The target is a DUF3297 family protein from Burkholderiales.

Target sequence: MNGTTQLPPLPDRLSIDPRSPHHVAAVFEHDVGIRLNDKERQDVEEYCISEGWIKVPAGKTLDRKGHPLLIKLKGKVEAFYR

Starting antibody Fv, numbered sequentially along each chain: VH: EVQLQESGAELMKPGASVKISCKATGYDIEEYSTEWIKQRPGHSLEWIGEIDLISEIIYYNEKVKGKVTFTADASSNTAYMQLSSLTSEDSAVYYCARLTYEDDYWGQGTTLTVSS VL: DIELTQSPATLSVTPGDSVSLSCRASQSVSKYLHWYQQKSHESPRLLIKYADQLDSGIPSRFSGSGSGTDFTLSINSVETEDFGVYFCQQSNSDTLTFGGGTKLDIK

Here is the predicted structure of the unmutated complex.
Amino acid sequence: MNGTTQLPPLPDRLSIDPRSPHHVAAVFEHDVGIRLNDKERQDVEEYCISEGWIKVPAGKTLDRKGHPLLIKLKGKVEAFYR
Amino acid sequence: EVQLQESGAELMKPGASVKISCKATGYDIEEYSTEWIKQRPGHSLEWIGEIDLISEIIYYNEKVKGKVTFTADASSNTAYMQLSSLTSEDSAVYYCARLTYEDDYWGQGTTLTVSS
Amino acid sequence: DIELTQSPATLSVTPGDSVSLSCRASQSVSKYLHWYQQKSHESPRLLIKYADQLDSGIPSRFSGSGSGTDFTLSINSVETEDFGVYFCQQSNSDTLTFGGGTKLDIK
């Protein structure tokens, strides 16, 4: 009998990058949403609720390897499961 | 105008440690990775690694793990590379660089000579 | 690591000659292959990015071609300022690597 998987608590700080110390693999088994100043964003690579910022791609700017350069946007941060 | 200014030449004895600085002007080092490259006399360029302050990820070439440590100070807009337990194989020119998809900026190079 | 093999090691030419320099990768680097020029006591200078894109301010006598594993830098009508060492560099992996270089000497 398959039960409902319990949702891990969303951490204060979370990164999609598996190499980050703030990566929590169990959270990414679920669909996570992020709001900055009450507006949802789809491009968030890392957030911190207590410090009030998200990290997102800096437009289309890329590094030499073709990976997005990031910028930090400050504001009220909320994380949630869909 | 983007510029990378490295610290001056160093003459060191084997076994010592040295810290090379790379001061950036014209941009914020928190917004780009800083690359470090070694070139021994008469040899090719060797990528040592990179530090990315936004992602807080540091990559070291496996060949230099335990030899090299990268740090940075955002308030002075300066990146640093420390080399430990120096040997004659560490005698080289060391470059810092900002390498993006679109463009390059290189420091002038820091010459390190390790001799007894 | 992706190994880059450059040939020839040294190329002696007279100004006005046209030359081609080879860089071969140990595995595909797609178009993530770049060419640098380095003169004595100078930092490397980017010439060609992403196999075939001329960097800003580089003379049009320089051109690049190739994809995957085999790449060529061409210099049409070499000028005296072109003598130095040429390196290829790949960026299709977490570890950036450079070729061993081709020295372009005056004959």

All structures and effects described here are computed predictions, untested by experiment.

## VH p.Asp104Pro

VH Asp104, in CDR-H3, forms a salt bridge with target Arg64. What happens with proline in its place?

Result: Predicted affinity decreases sharply, and the complex cannot be modelled reliably. Proline removes the charge that pairs with Arg64 and may also distort the loop. The starting design remains the template, the best design so far, on which the next mutant is built.

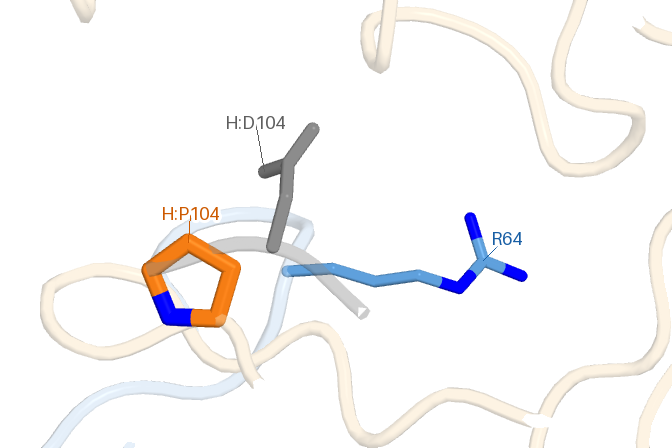
VH p.Asp104Pro beside target Arg64, with the old side chain gray, the new one orange and the target blue. In every panel, a dashed line is a polar contact in that particular model; some don't hold up in repeat predictions, and the text doesn't count them.

## VL p.Ser91Phe

VL Ser91, in CDR-L3, lies against target Arg64 and Lys65 and hydrogen-bonds to the Arg64 backbone. How does phenylalanine fare here?

Result: The mutant is predicted to bind more weakly, with no dependable binding geometry. The ring lacks serine's hydroxyl and is probably too bulky for this spot.

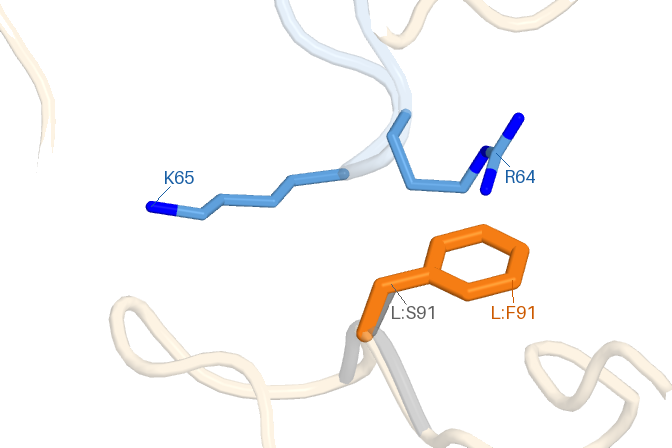
VL p.Ser91Phe laid onto the template's pose, with target Arg64 and Lys65.

## VL p.His34Trp, p.Tyr50Ala, p.Ser91Glu and p.Ser93Trp

VL His34 rests against target Arg64, VL Tyr50 and Ser91 hydrogen-bond to its backbone, and VL Ser93 grazes target Lys65. What does replacing all four do?

Result: The modelled interaction gets weaker, and the binder's placement becomes uncertain. Removing the hydroxyls that bond to Arg64 may contribute, but no single substitution can be blamed.

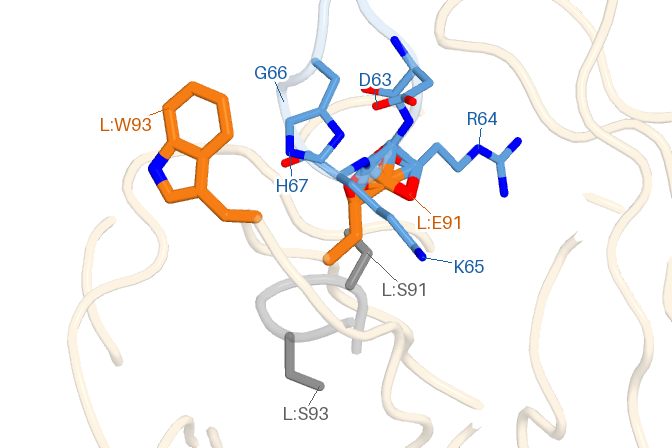
VL p.Ser91Glu and p.Ser93Trp near target Asp63 through His67.

## VH p.Asp104Gly

What if VH Asp104, the salt-bridge partner of target Arg64, becomes glycine?

Result: The substitution is predicted to be deleterious, and no clear binding mode emerges. Since flexible glycine and rigid proline both lose ground, the missing carboxylate is the likely common cause.

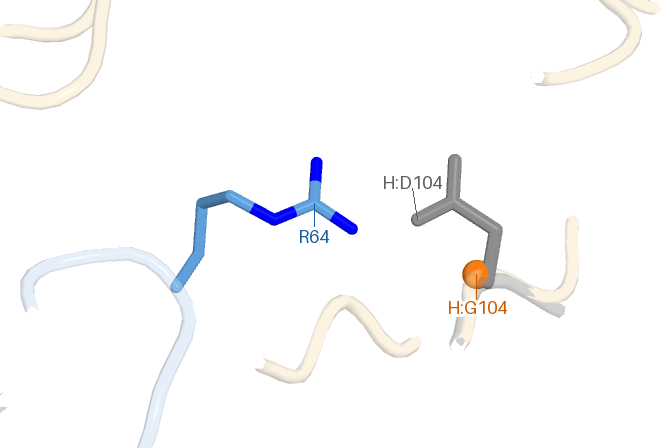
VH p.Asp104Gly laid onto the template's pose, with target Arg64.

## VL p.Asp94Glu

VL Asp94, in CDR-L3, hydrogen-bonds through its backbone to target Lys65. How does a longer acid compare?

Result: Predicted affinity is about the same, so the template stays. Glu94 keeps the backbone bond and reaches target Arg19, adding packing and a salt bridge. The cost of desolvating and ordering these flexible side chains may cancel the gain.

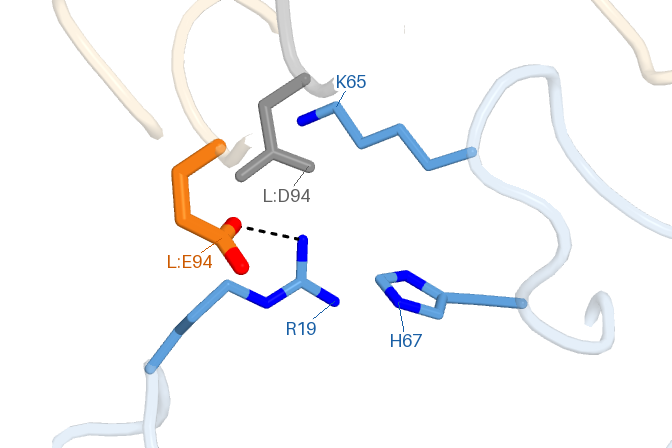
VL p.Asp94Glu with target Arg19, Lys65 and His67.

## VL p.Ser93Tyr

VL Ser93 only brushes target Lys65. What is the effect of tyrosine here?

Result: It is predicted to be neutral and is not kept. Tyr93 makes equally marginal contact, suggesting that this side chain lies mostly outside the interface.

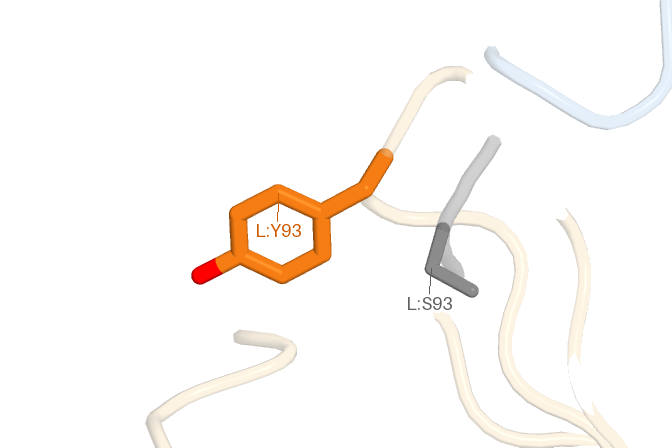
VL p.Ser93Tyr, with no target residue close enough to be drawn.

## VH p.Tyr101Asn

VH Tyr101, in CDR-H3, leans on target Leu62 and makes backbone-to-backbone hydrogen bonds with Leu62 and Asp63. What follows from a switch to asparagine?

Result: Predicted affinity increases, and this mutant becomes the template. Asn101 loses the Asp63 bond but keeps the Leu62 contacts and adds a side-chain hydrogen bond to the Leu62 backbone. Nearby, VH Leu99 gains a backbone bond with target Arg64, and VH Thr100 settles against target Thr61. A smaller, polar residue may let the two loops fit more closely.

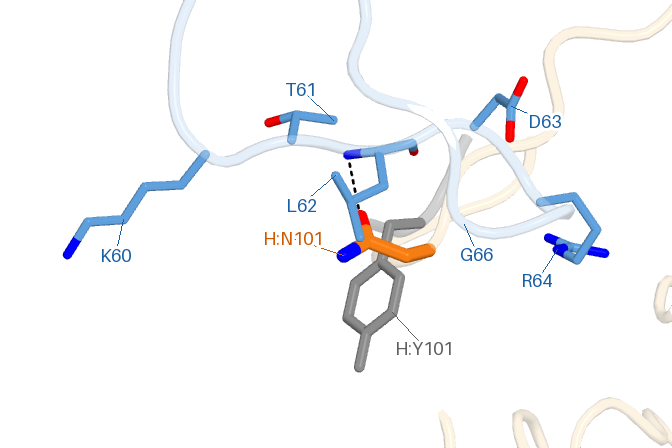
VH p.Tyr101Asn along target Lys60 through Arg64 and Gly66.

## VL p.His34Trp

VL His34, in CDR-L1, sits against target Arg64. What does tryptophan do on its own?

Result: The modelled interaction is about as strong as before, and the template is unchanged. Trp34 still contacts Arg64, and VH Ile57 now meets target Arg19. However, VL Tyr32 leaves target Lys65 and VL Tyr50 loses its bond to the Arg64 backbone, so gains and losses may balance.

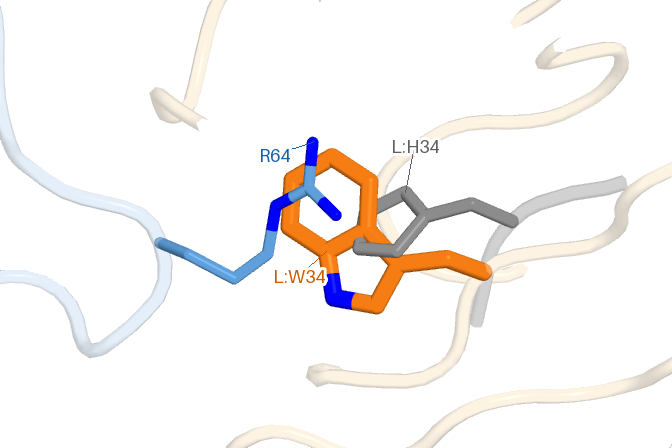
VL p.His34Trp beside target Arg64.

## VH p.Ile54Lys

VH Ile54, in CDR-H2, nestles against target Lys55 and Leu70, and its backbone hydrogen-bonds to Lys55. How does lysine do here?

Result: The mutant is expected to be a much weaker binder and cannot be placed with confidence. A positive charge so near target Lys55 and Lys72 is probably repelled.

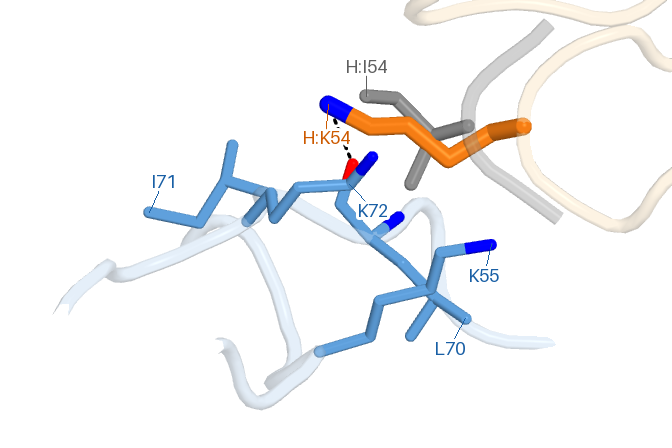
VH p.Ile54Lys with target Lys55, Leu70, Ile71 and Lys72.

## VH p.Glu56Gln

VH Glu56, in CDR-H2, forms a salt bridge with target Arg13. What happens when the acid becomes an amide?

Result: Predicted affinity decreases. Gln56 hydrogen-bonds to Arg13, and VH Ile57 picks up contact with target Arg19, but the salt bridge is gone. Because the side chain's shape hardly changes, charge is the likely explanation.

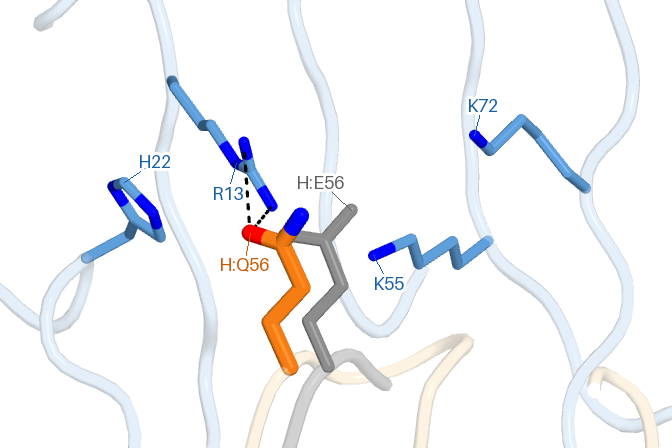
VH p.Glu56Gln with target Arg13, His22, Lys55 and Lys72.

## VH p.Ile54Phe, p.Ser55Leu and p.Glu102Ser with VL p.Leu96Phe

VH Ile54 contacts target Lys55 and Leu70, while VH Ser55 skims both and target Glu46. VH Glu102 grazes target Thr61, and VL Leu96 lies against target Lys65. How do these four substitutions fare together?

Result: The combination is predicted to bind more weakly. VH Phe54 extends its packing to target Ile71 and Lys72, and VL Phe96 to target Arg64, while VH Leu55 and Ser102 touch little or nothing. The CDR-H3 contacts gained with p.Tyr101Asn disappear, which may outweigh the added packing, though no individual effect is isolated.

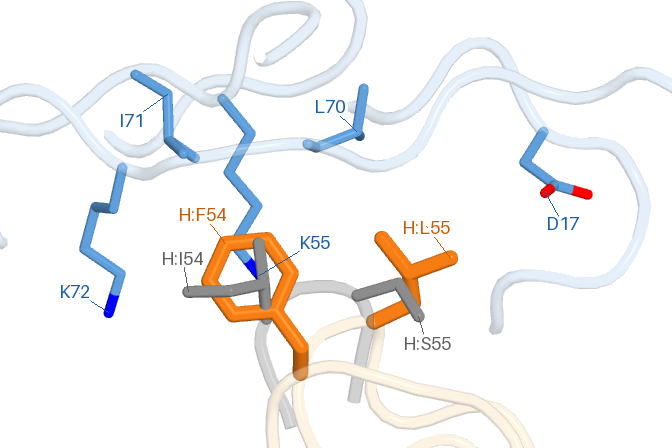
VH p.Ile54Phe and p.Ser55Leu with target Asp17, Lys55 and Leu70 through Lys72.

## VH p.Thr100Ile

VH Thr100 touches target Thr61, and its backbone hydrogen-bonds to target Arg64. What does isoleucine change?

Result: The modelled interaction gets far weaker, leaving no trustworthy structure to inspect. A larger, nonpolar side chain may upset the close fit of CDR-H3.

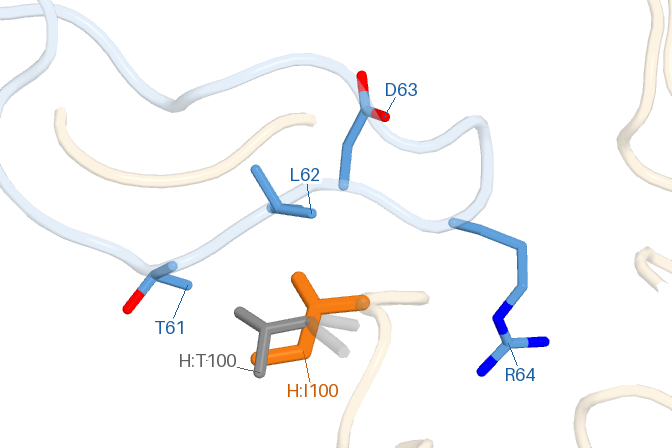
VH p.Thr100Ile beside target Thr61 through Arg64.

## VH p.Ser33Lys, p.Asp52Glu and p.Ile54Gly with VL p.His34Trp

VH Ser33 (CDR-H1) and Asp52 (CDR-H2) make no lasting target contact. VH Ile54 engages target Lys55 and Leu70, and VL His34 meets target Arg64. What comes of changing them together?

Result: The mutant is predicted to bind more tightly, and all four substitutions enter the template. VH Lys33 forms a salt bridge with target Asp63 and lies against Leu69, although it sits near the like charge of target Lys65. VH Glu52 hydrogen-bonds to the backbone of target Leu70, VH Gly54 pairs backbones with target Lys72, and VL Trp34 stays on Arg64.

Elsewhere, VH Glu31 gains contact with target Ala58, and VH Ser55 with target Lys55 and Leu70. VH Glu56 loses target Arg13, and VH Leu99 and VL Tyr50 lose their bonds to the Arg64 backbone. Longer side chains at 33 and 52, with less bulk at 54, may fit the target strand better, but the credit belongs to the set.

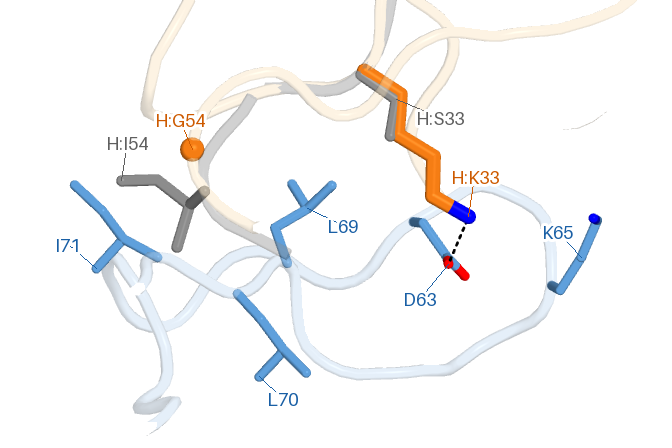
VH p.Ile54Gly and p.Ser33Lys, with the old binder laid onto the new pose, near target Asp63, Lys65 and Leu69 through Ile71.

## VH p.Glu52Phe

VH Glu52 hydrogen-bonds to the backbone of target Leu70. How does phenylalanine compare?

Result: A weaker binder is expected. Phe52 lies against target Leu69 and Leu70 but cannot make the hydrogen bond, and VH Glu31 and Ser55 lose their packing. The ring may hold its neighbours away from the target.

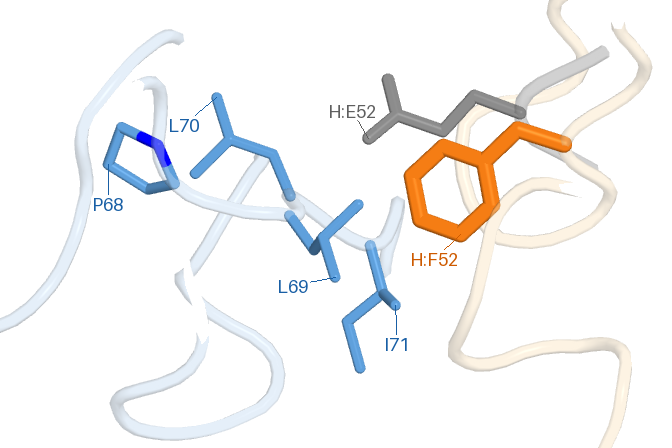
VH p.Glu52Phe beside target Pro68 through Ile71.

## VH p.Glu52Tyr

And if tyrosine replaces VH Glu52, the hydrogen-bond partner of target Leu70?

Result: This too is predicted to be deleterious. Tyr52 contacts target Leu69 and Leu70 and does bond to the Leu70 backbone, yet VH Glu31 again loses target Ala58. A hydrogen bond alone seems insufficient, which points to bulk or lost charge as the problem with both rings.

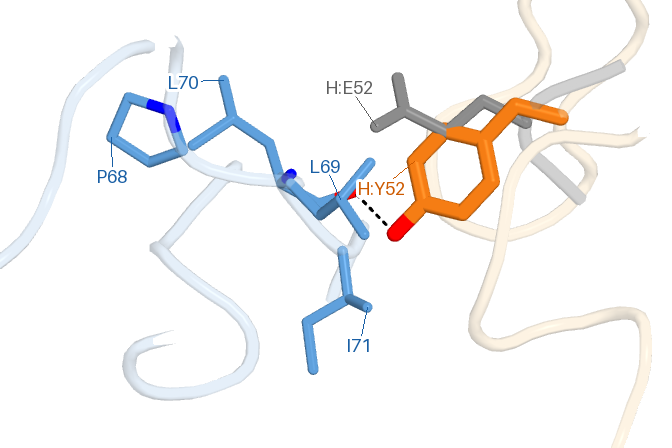
VH p.Glu52Tyr beside target Pro68 through Ile71.

## VH p.Glu31Lys

VH Glu31, in CDR-H1, rests on target Ala58. What does reversing its charge do?

Result: The modelled interaction gets stronger, and Lys31 joins the template. It touches Ala58 just as glutamate does, so the contacts do not explain the gain. Longer-range electrostatics may play a part.

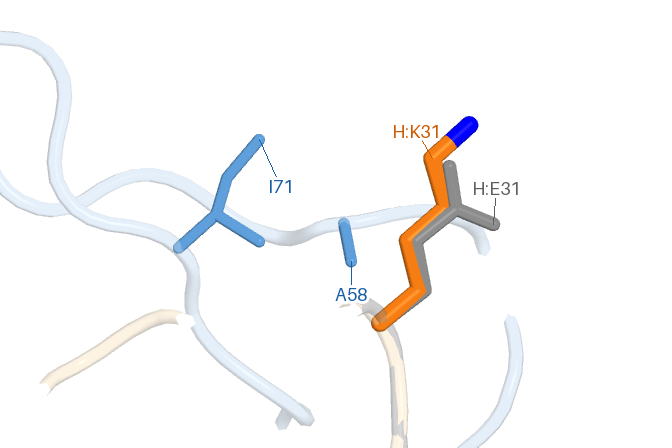
VH p.Glu31Lys with target Ala58 and Ile71.

## VL p.Tyr32Glu

VL Tyr32, in CDR-L1, lies against target Lys65. What happens with glutamate there?

Result: The substitution is predicted to be neutral and is not carried forward. Glu32 makes no salt bridge with Lys65 and only grazes target Arg64. VH Leu99 regains its backbone bond with Arg64, perhaps offsetting the lost packing.

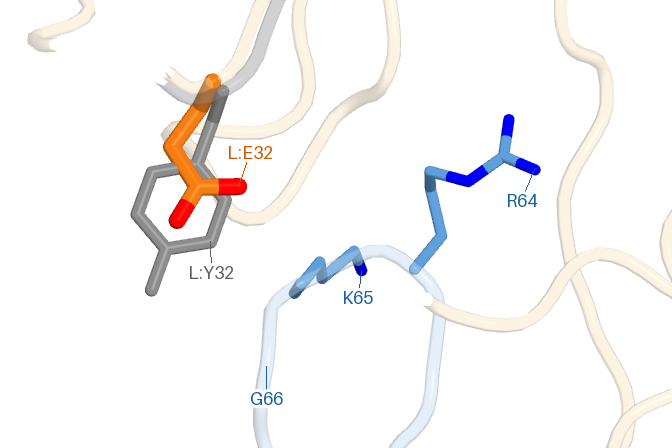
VL p.Tyr32Glu near target Arg64, Lys65 and Gly66.

## Which design comes out best?

The best design carries VH p.Glu31Lys, p.Ser33Lys, p.Asp52Glu, p.Ile54Gly and p.Tyr101Asn, plus VL p.His34Trp. It is expected to be a much stronger binder than the starting design, and its interface is modelled with moderate confidence.

Final sequence: VH: EVQLQESGAELMKPGASVKISCKATGYDIEKYKTEWIKQRPGHSLEWIGEIELGSEIIYYNEKVKGKVTFTADASSNTAYMQLSSLTSEDSAVYYCARLTNEDDYWGQGTTLTVSS VL: DIELTQSPATLSVTPGDSVSLSCRASQSVSKYLWWYQQKSHESPRLLIKYADQLDSGIPSRFSGSGSGTDFTLSINSVETEDFGVYFCQQSNSDTLTFGGGTKLDIK

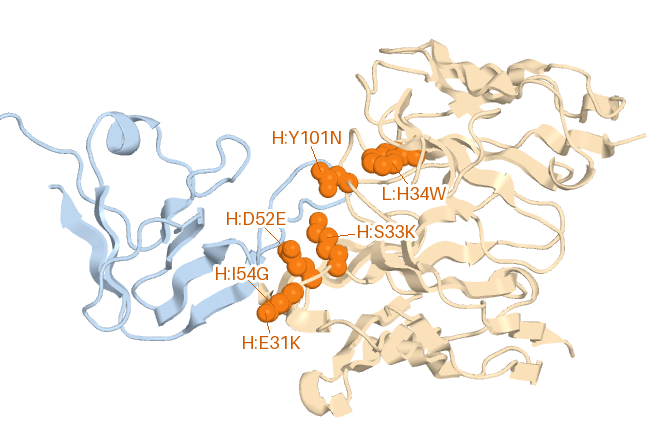
The final complex, with the target pale blue, the binder pale orange and side chains that differ from the start as orange spheres.

## What does this target want from a binder?

The predictions favor a close, polar fit around the target loop from Thr61 to Lys65. Target Arg64 is central: it pairs with an acid at VH 104, hydrogen-bonds with VL Tyr36, Gln89 and Ser91, and is flanked by VH Leu99 and VL Trp34. Target Lys65 pairs with VH Glu50, and target Asp63 with VH Lys33. Compact polar residues are preferred along this loop, namely threonine at VH 100, asparagine at VH 101 and serine at VL 91.

Along the target strand from Leu70 to Lys72, the favored design makes hydrogen bonds to the backbone through VH Glu52 and Gly54, though these arrive as part of a set. It keeps an acid at VH 56, which now pairs with target Lys72 and Lys74, and has lysine at VH 31.

The predictions argue against removing the acids at VH 52, 56 or 104, placing lysine at VH 54, or adding hydrophobic bulk at VH 100 or VL 91. Extra contact at the periphery, as with VL Glu94, does not necessarily raise predicted affinity.